The target is the CRISPR-associated protein Csx16 from Thiomicrospira.

Target sequence: MSTYVVTRHKGALDWLTQEGFLFDAHIAHLDISSLVAGDVVVGNLPIPMVAELTNKQVRYWHLAFDVPFELRGQELTAAQLRTLGISLKSYCVTEVLNQ

Starting nanobody, numbered sequentially along the chain: QVQLQESGGGLVQAGGSLTLSCAVSGLTISRYPMGWFRQAPGKEREFVAAINHRIDVTYYTDSVKGRFTISRDNAKNTVFLQMNSLKPEDTAVYYCAAITRGSSNRDYWVSLVGYWGQGTQVTVSS

Predicted complex (target, then binder):
């Protein structure tokens, strides 16, 4: 199965590269219909997309970091992300369905 | 000062099993992706298996999926390759590797290795 990095942040991609992270592709637009059970997605996906991945048994790892208010909207470097405590955290998301 | 020492190679009949070990000194394996590569006579060194260092994801070349399992024991600073259902086509020198740069193209993962072991011969007879 394959590992895909889905992020538009060059600093995050640079950080993954500097950490030696191995992946099959960096892609701009994730097509969930092309994924199969056992695939891995690394990125900053919206909650509803992570729920779709969970339903397909696609594993999700979130690029987690806290952005201070004064830095929001800026393109952050790998060094800045490292200072902000960037890490990889695994999530499963289940949509709570109402009747 | 970094040393990767493979062991566990040998001669085995087709259908048999071997476990390769790689004892590492001079670096901490939990901080690097670790991998196994192999080289048959007259061929280029090729990717076999790898394990990422920050997530529990493993990678295998298609010809070994379902037969080989990479694992590690961080407390012993040791990497393993369990090889089951061995075929004559698996005959090669197997190298332990520490990968020091990330990349997306598996064809280039061999070029991202920062530290190689000495290699251990695996020979599978028919």
């Amino acid at each position: 199965m394959s590992t895909y990095v889905v992020t538009r942040h060059k600093g995050a991609l640079d950080w993954l590269t500097q950490e030696g992270f191995l992946f099959d592709a960096h892609i701009a637009h994730l097509d969930i219909s092309s994924l199969v059970a056992g695939d891995v997605v690394v990125g900053n996906l919206p909650i509803p997309m992570v729920a779709e991945l969970t339903n397909k048994q696609v594993r999700y790892w979130h690029l987690a970091f806290d952005v201070p208010f004064e830095l929001r909207g800026q393109e952050l470097t790998a060094a800045q992300l490292r200072t902000l405590g960037i890490s990889l955290k695994s999530y499963c998301v289940t949509e709570v369905l109402n009747q | 000062q970094v040393q990767l020492q493979e062991s566990g190679g040998g001669l085995v009949q087709a259908g048999g099993s071997l476990t390769l070990s790689c004892a590492v000194s001079g670096l901490t394996i939990s901080r690097y992706p670790m991998g196994w590569f192999r080289q048959a006579p007259g061929k280029e060194r090729e990717f076999v298996a790898a394990i990422n260092h920050r997530i529990d994801v493993t990678y295998y070349t298609d010809s070994v999926k379902g037969r080989f399992t990479i694992s590690r024991d961080n407390a012993k600073n040791t990497v393993f390759l369990q090889m089951n259902s061995l075929k004559p086509e698996d005959t090669a020198v197997y190298y332990c590797a520490a990968i020091t740069r990330g990349s997306s193209n598996r064809d280039y993962w061999v070029s991202l290795v920062g530290y190689w072991g000495q290699g251990t011969q695996v020979t599978v007879s028919s």

Everything said here about binding, structures and outcomes alike, comes from computational prediction rather than measurement.

## Candidate 1: Y59W/G102Q/R106L

In the starting nanobody, Y59 of CDR2 rests against target T3 and L22, hydrogen bonding to T3 and the L22 backbone. In CDR3, G102 shares a backbone hydrogen bond with target T17, while R106 bonds to the backbone of target M1 and forms a salt bridge with target D24. Y59W/G102Q/R106L is predicted to weaken binding, so the starting design remains the current lead. No reliable pose emerges, and the loss cannot be assigned to any one mutation.

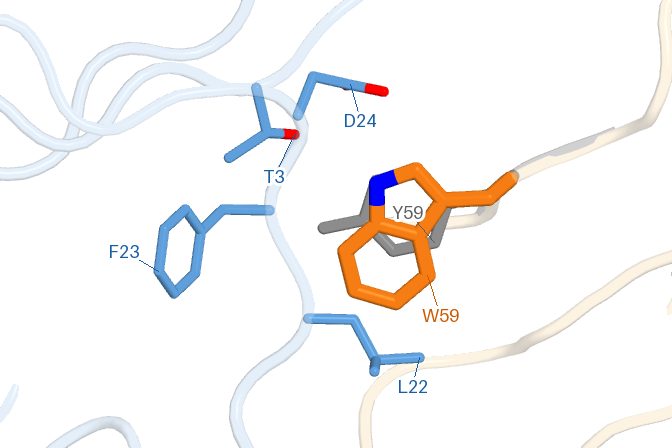
Y59W laid onto the earlier pose, with the old side chain gray, the new one orange and target T3, L22, F23 and D24 blue. The close-ups each come from a single predicted structure, whose polar contacts are dashed; only those that persist from model to model count as bonds in the text.

## Candidate 2: D56T/S104T

D56T/S104T alters a CDR2 aspartate paired with target R59 and a CDR3 serine lying against target F23. The candidate underperforms badly in silico and is dropped. Its placement is uncertain, but threonine cannot keep the salt bridge, which may account for part of the loss.

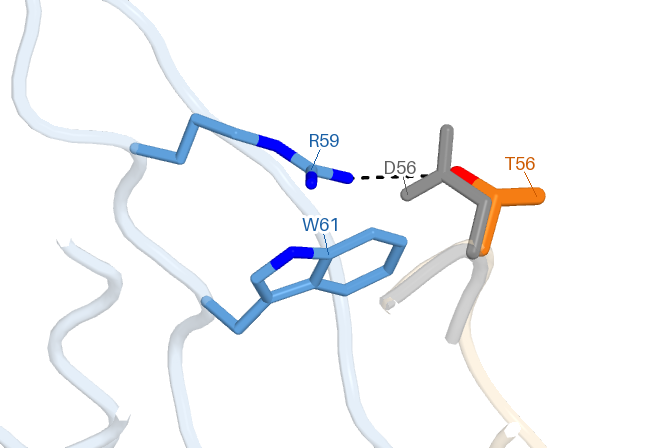
D56T beside target R59 and W61.

## Candidate 3: V57N/Y59W

V57N/Y59W replaces the valine touching target V40 and the tyrosine bonded to target T3 and L22. The pair is predicted to strengthen binding and becomes the current lead.

N57 now hydrogen bonds to target T3, while W59 lies against target L22 and D24 and hydrogen bonds to D24. Binder N52 and H53 gain packing against target L22 and F21, respectively. The mutations may complement each other, with asparagine taking over tyrosine's bond to T3 as the indole finds another partner.

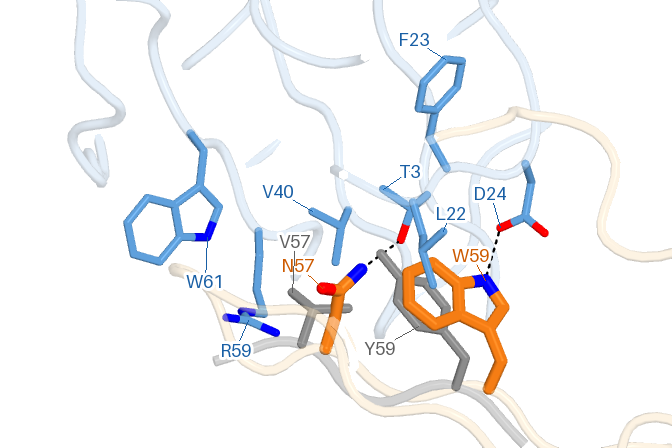
V57N/Y59W among target T3, L22, D24 and V40.

## Candidate 4: R31K/I55E

Binder R31, in CDR1, only grazes target E19, whereas I55, in CDR2, sits against the rings of target F21 and W61. R31K/I55E is predicted to weaken binding greatly and gives no dependable pose. The cost of burying a carboxylate on an aromatic surface is a likely cause, although R31K may contribute.

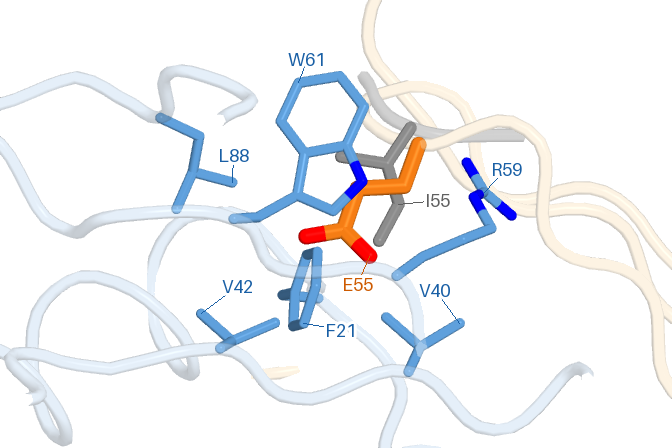
I55E laid onto the earlier pose, near target F21, W61 and L88.

## Candidate 5: N57E/S104H

N57E/S104H changes the asparagine bonded to target T3 and the serine touching target F23. In silico, it underperforms the current lead by a wide margin. With the pose unresolved, contacts cannot show whether the added charge or the added ring is responsible.

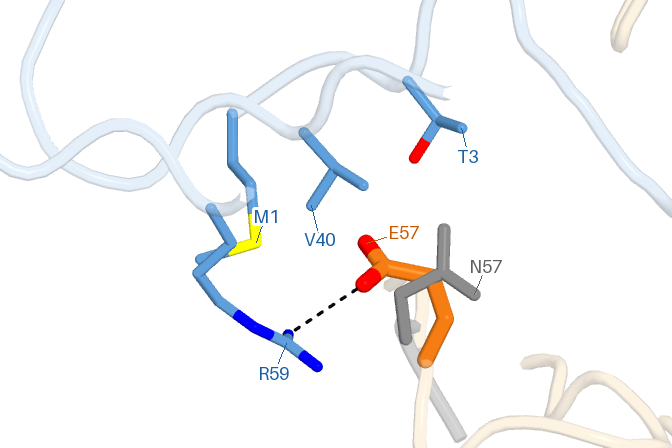
N57E with target M1, T3, V40 and R59.

## Candidate 6: A50S

A50S adds a hydroxyl to a CDR2 alanine in marginal contact with target L22. The mutation is predicted to weaken binding. Serine makes the same faint contact, and binder R54 loses its packing against target L88. A polar group beside leucine may give up water without gaining a hydrogen bond in return.

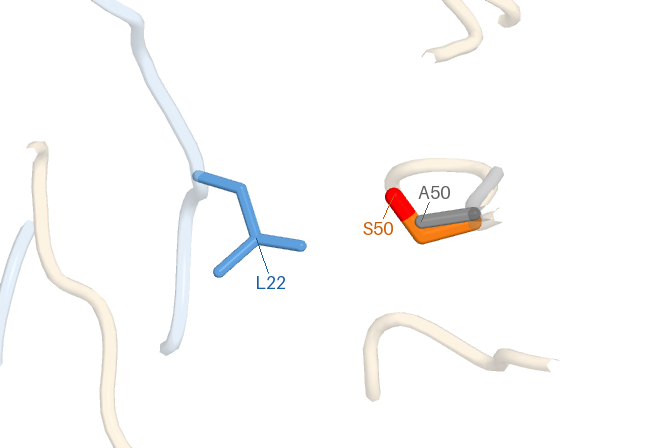
A50S next to target L22.

## Candidate 7: G102Q

G102Q gives a side chain to the glycine whose backbone bonds to that of target T17. Predicted binding is essentially unchanged, and the current lead keeps glycine. Glutamine loses the backbone bond but lies against target G20 and F23, while binder I55 picks up target L88. These gains and losses plausibly cancel.

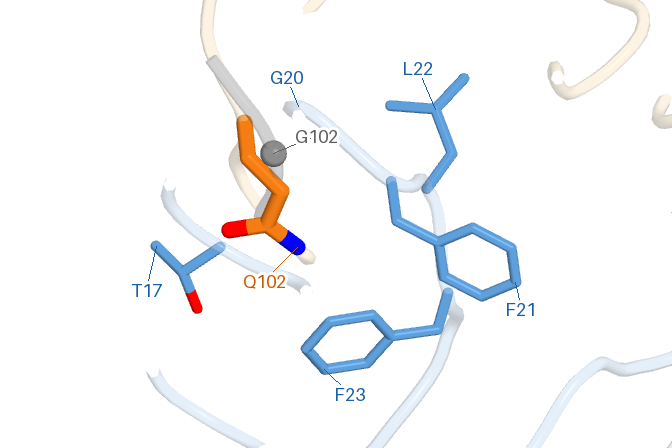
G102Q with target T17, G20 and F23.

## Candidate 8: R31N/A50R

Binder R31 and A50 lightly brush target E19 and L22, respectively. With R31N/A50R, the nanobody underperforms severely in silico and cannot be placed with confidence. Arginine may be too large and too polar for the space beside target L22, but its effect is not separated from that of R31N.

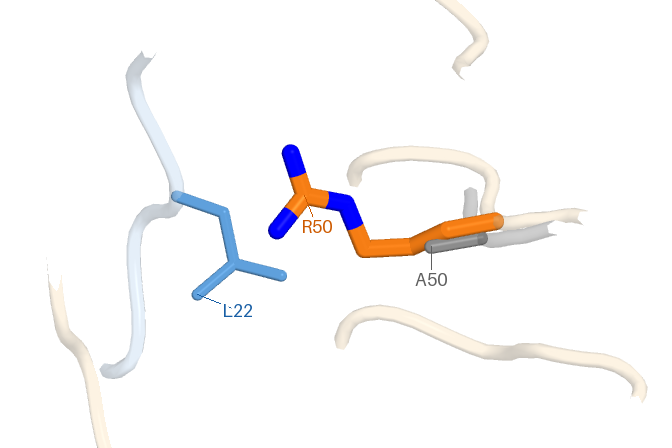
A50R next to target L22.

## Candidate 9: I55L

I55L moves the branch point of the side chain resting on target F21 and W61. This is predicted to weaken binding. Leucine still touches both rings, but its binder neighbour R54 trades packing against target W15 and L88 for F21. Shape at position 55 therefore seems to matter, perhaps through its effect on the adjacent residue.

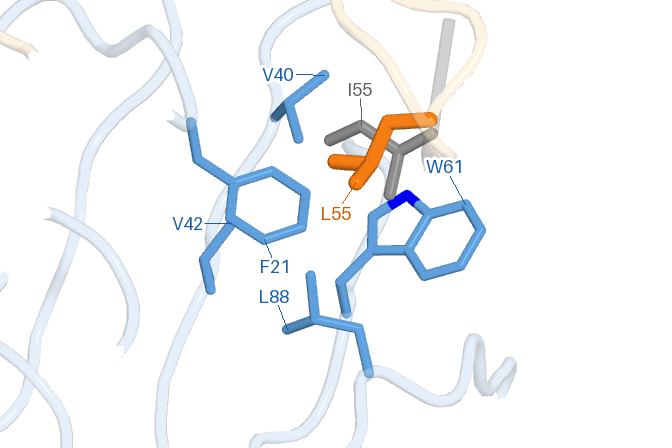
I55L among target F21, W61 and L88.

## Candidate 10: H53G

H53G removes a CDR2 histidine that hydrogen bonds to the backbone of target E19 and leans on target F21. The candidate outperforms the current lead in silico and takes its place.

Glycine hardly reaches target F21, but binder R31 now forms a salt bridge with target E19. Removing the ring may give the arginine access, or glycine may let the loop relax. A side chain with contacts of its own can still stand in the way of a better arrangement.

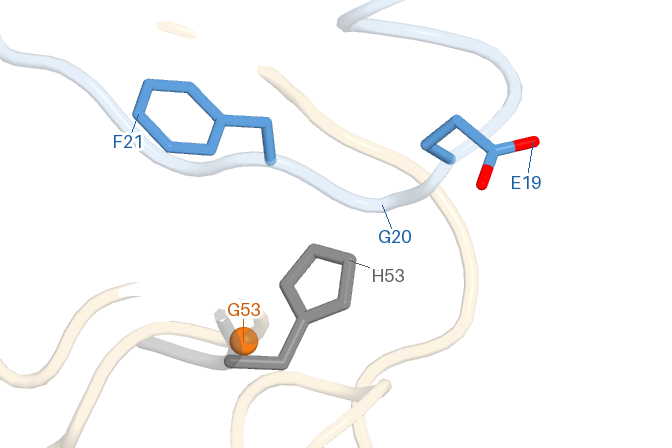
H53G beside target E19, G20 and F21.

## Candidate 11: N57K

N57K puts a long, positive side chain in place of the amide bonded to target T3. It is predicted to weaken binding sharply, and no trustworthy pose results. Together with the earlier candidate containing N57E, this suggests that the site suits a compact, neutral residue better than a longer one of either charge.

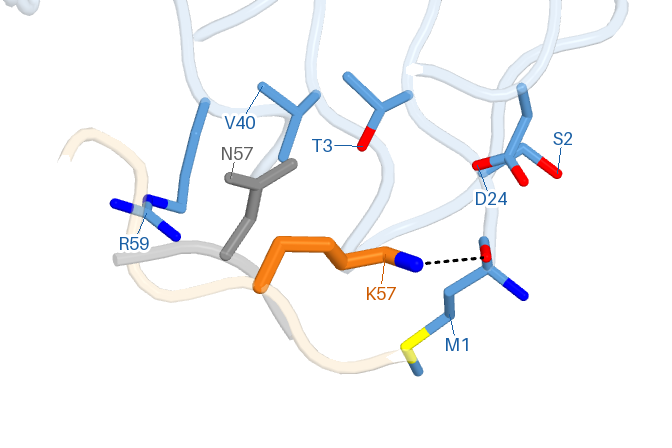
N57K near target T3, D24, V40 and R59.

## Candidate 12: I55T

I55T keeps a beta-branched residue against target F21 and W61 but makes it smaller and more polar. The result underperforms heavily in silico. Threonine still touches both rings and binder N57 gains contact with target V40, so the contacts alone do not explain the loss. Threonine probably covers the hydrophobic surface less fully and brings a hydroxyl that is costly to bury.

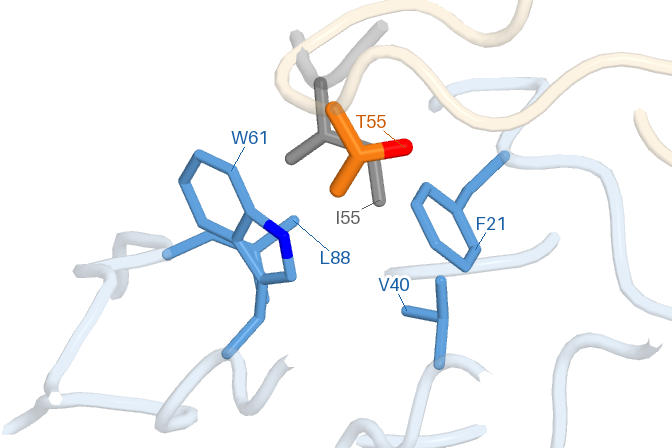
I55T among target F21, V40, W61 and L88.

## Candidate 13: G102Q/R106L/S111A

In CDR3, G102 bonds to the backbone of target T17, R106 pairs with target D24, and S111 has no lasting target contact. G102Q/R106L/S111A is predicted to weaken binding.

Q102 only skims target T17 and Q18, L106 meets target L22, and A111 remains unengaged. Binder S104 loses target F23, and binder R54 shifts its packing from target L88 to E19. The new packing may not repay the loss of both the backbone bond and the salt bridge.

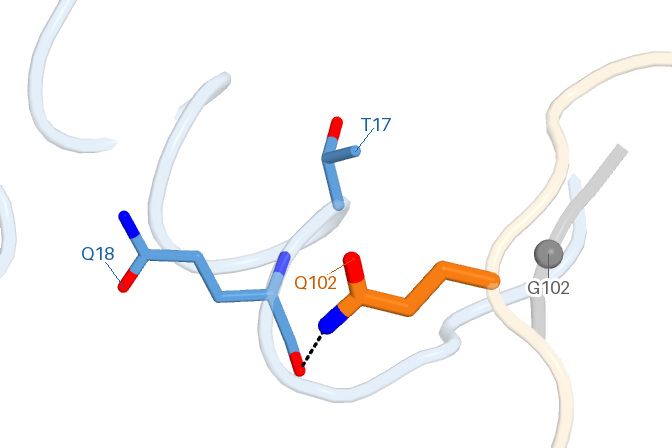
G102Q near target T17 and Q18, with the old binder laid onto the new pose.

## Candidate 14: P33A/W59Y/S104T

P33A/W59Y/S104T spans all three CDRs. P33 touches target G20 and L22, W59 touches target L22 and bonds to D24, and S104 touches target F23. The combination underperforms in silico.

A33 keeps only target L22, Y59 recovers its bonds to target T3 and the L22 backbone, and T104 spreads across target F23, D24 and A25. Losing the indole's bond to D24 may matter, as may the disappearance of the salt bridge between binder R31 and target E19.

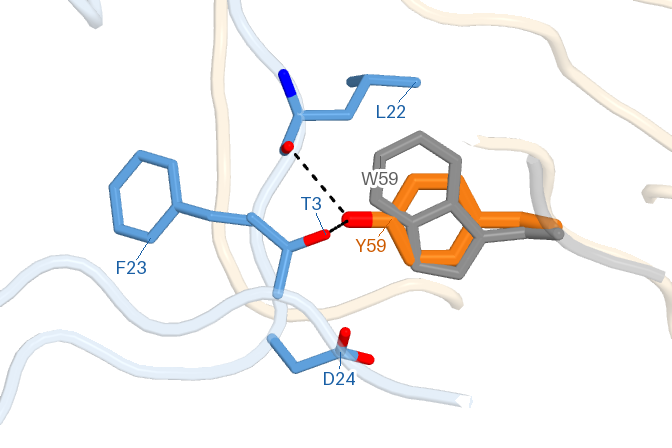
W59Y with target T3, L22, F23 and D24.

## Candidate 15: R54L/W109Y

R54, in CDR2, pairs with target E19 and touches L88, while W109, in CDR3, rests on target L22. R54L/W109Y is predicted to weaken binding. L54 contacts target W15, E19, F21 and L88, and Y109 retains target L22. The wider nonpolar contact may not replace the salt bridge, though the smaller ring at 109 could also be responsible.

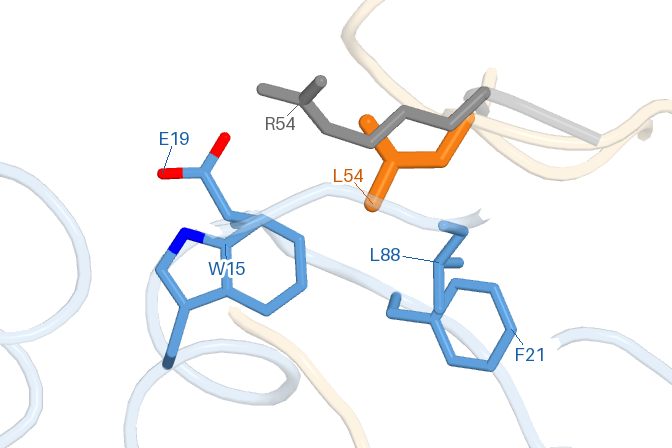
R54L among target W15, E19, F21 and L88.

## Candidate 16: S103F

S103F places an aromatic ring on the CDR3 residue whose backbone hydrogen bonds to that of target F23. In silico, it greatly underperforms the current lead. Phenylalanine lies against target F23, but the backbone bond is gone, as are binder G102's bond to target T17 and binder S104's contact with F23. The bulky ring probably displaces this stretch of the loop.

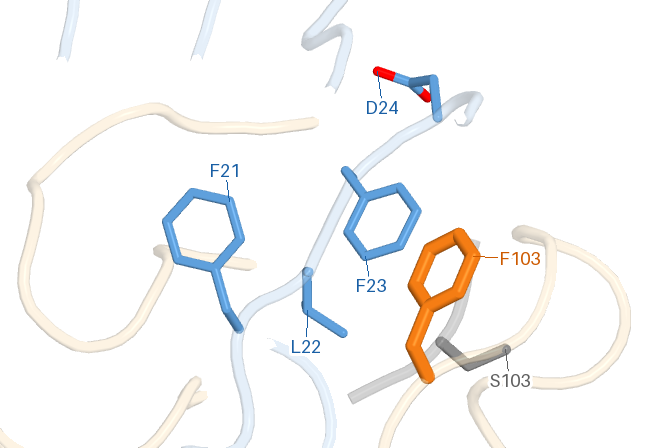
S103F beside target F21, L22, F23 and D24.

## Candidate 17: P33A/S104L/R106L

P33A/S104L/R106L changes the proline on target G20 and L22, the serine on target F23 and the arginine paired with target D24. Together the mutations are predicted to strengthen binding, and all three pass into the current lead.

A33 retains target L22, L104 and L106 both lie against target F23, and binder W59 gains packing against target T3. Covering the phenyl ring with leucines plausibly outweighs the lost salt bridge. P33A and R106L each appear in earlier candidates that underperform, so context seems important, and no mutation can take sole credit.

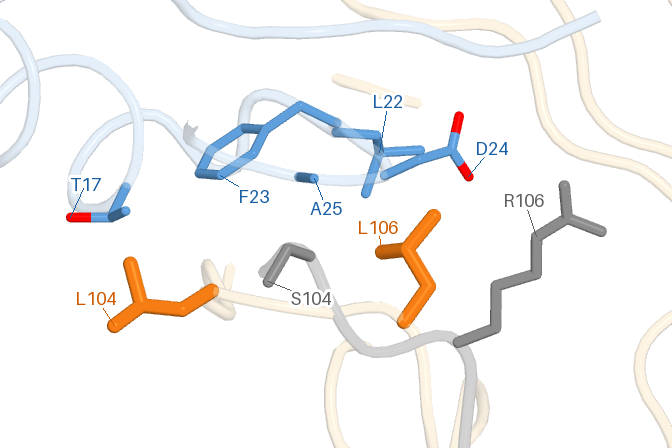
S104L/R106L around target L22, F23 and D24.

## Candidate 18: L104R

L104R substitutes arginine for a leucine lying against target F23. The candidate performs about the same in silico, and leucine stays. Arginine keeps that contact, reaches target L13 and forms a salt bridge with target D14. Its aliphatic stem may stand in for leucine, while the new ion pair perhaps only repays the cost of shedding water and ordering a flexible side chain.

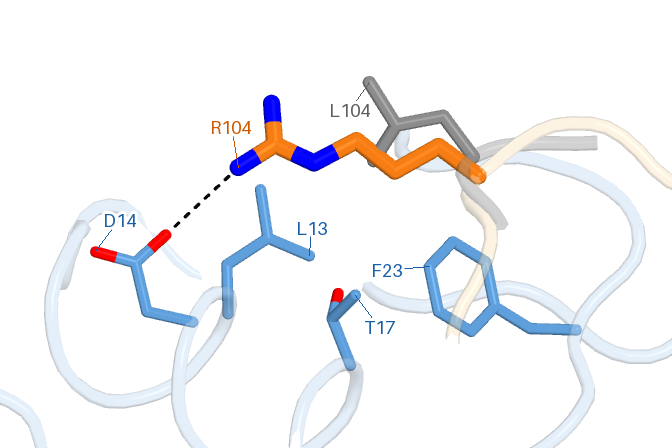
L104R with target L13, D14, T17 and F23.

## What Csx16 asks of a binder

The best design overall is candidate 17, which carries P33A/H53G/V57N/Y59W/S104L/R106L and far outperforms the starting nanobody in silico, with a confidently predicted interface.

Final sequence: QVQLQESGGGLVQAGGSLTLSCAVSGLTISRYAMGWFRQAPGKEREFVAAINGRIDNTWYTDSVKGRFTISRDNAKNTVFLQMNSLKPEDTAVYYCAAITRGSLNLDYWVSLVGYWGQGTQVTVSS

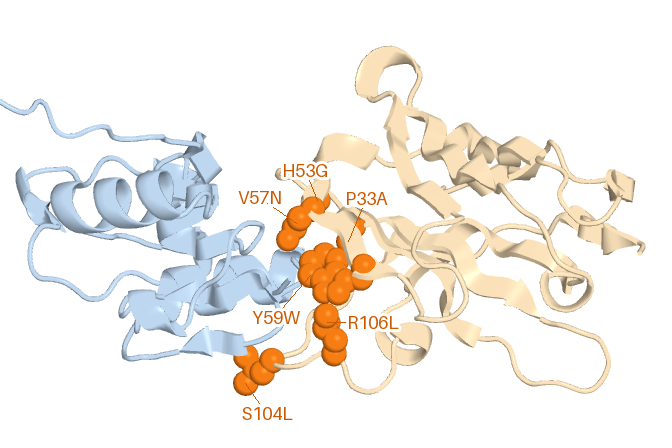
The final complex, with the target pale blue, the binder pale orange and side chains that differ from the start as orange spheres.

The predictions favor nonpolar cover for target F21, L22 and F23. Binder I55 sits on target F21 and W61, where isoleucine is preferred to both leucine and threonine. Binder A33, N52, W59 and W109 gather around target L22, and L104 and L106 cover target F23, with arginine about as good at 104.

Around this core, the favored design places matched polar groups. Binder R31 and R54 pair with target E19, and R54 also rests on target W15 and L88. Hydrogen bonds join binder N52 to the target L22 backbone, N57 to target T3, W59 to target D24, and G102 to the target T17 backbone.

The predictions also favor small binder residues at certain sites: alanine at 50, glycine at 53 and serine at 103. They argue against a hydroxyl at 50 or 55, lysine at 57 and a bulky ring at 103. Less certainly, because other mutations accompany them, they disfavor arginine at 50, glutamate at 55 or 57, and removal of the charges at 54 and 56.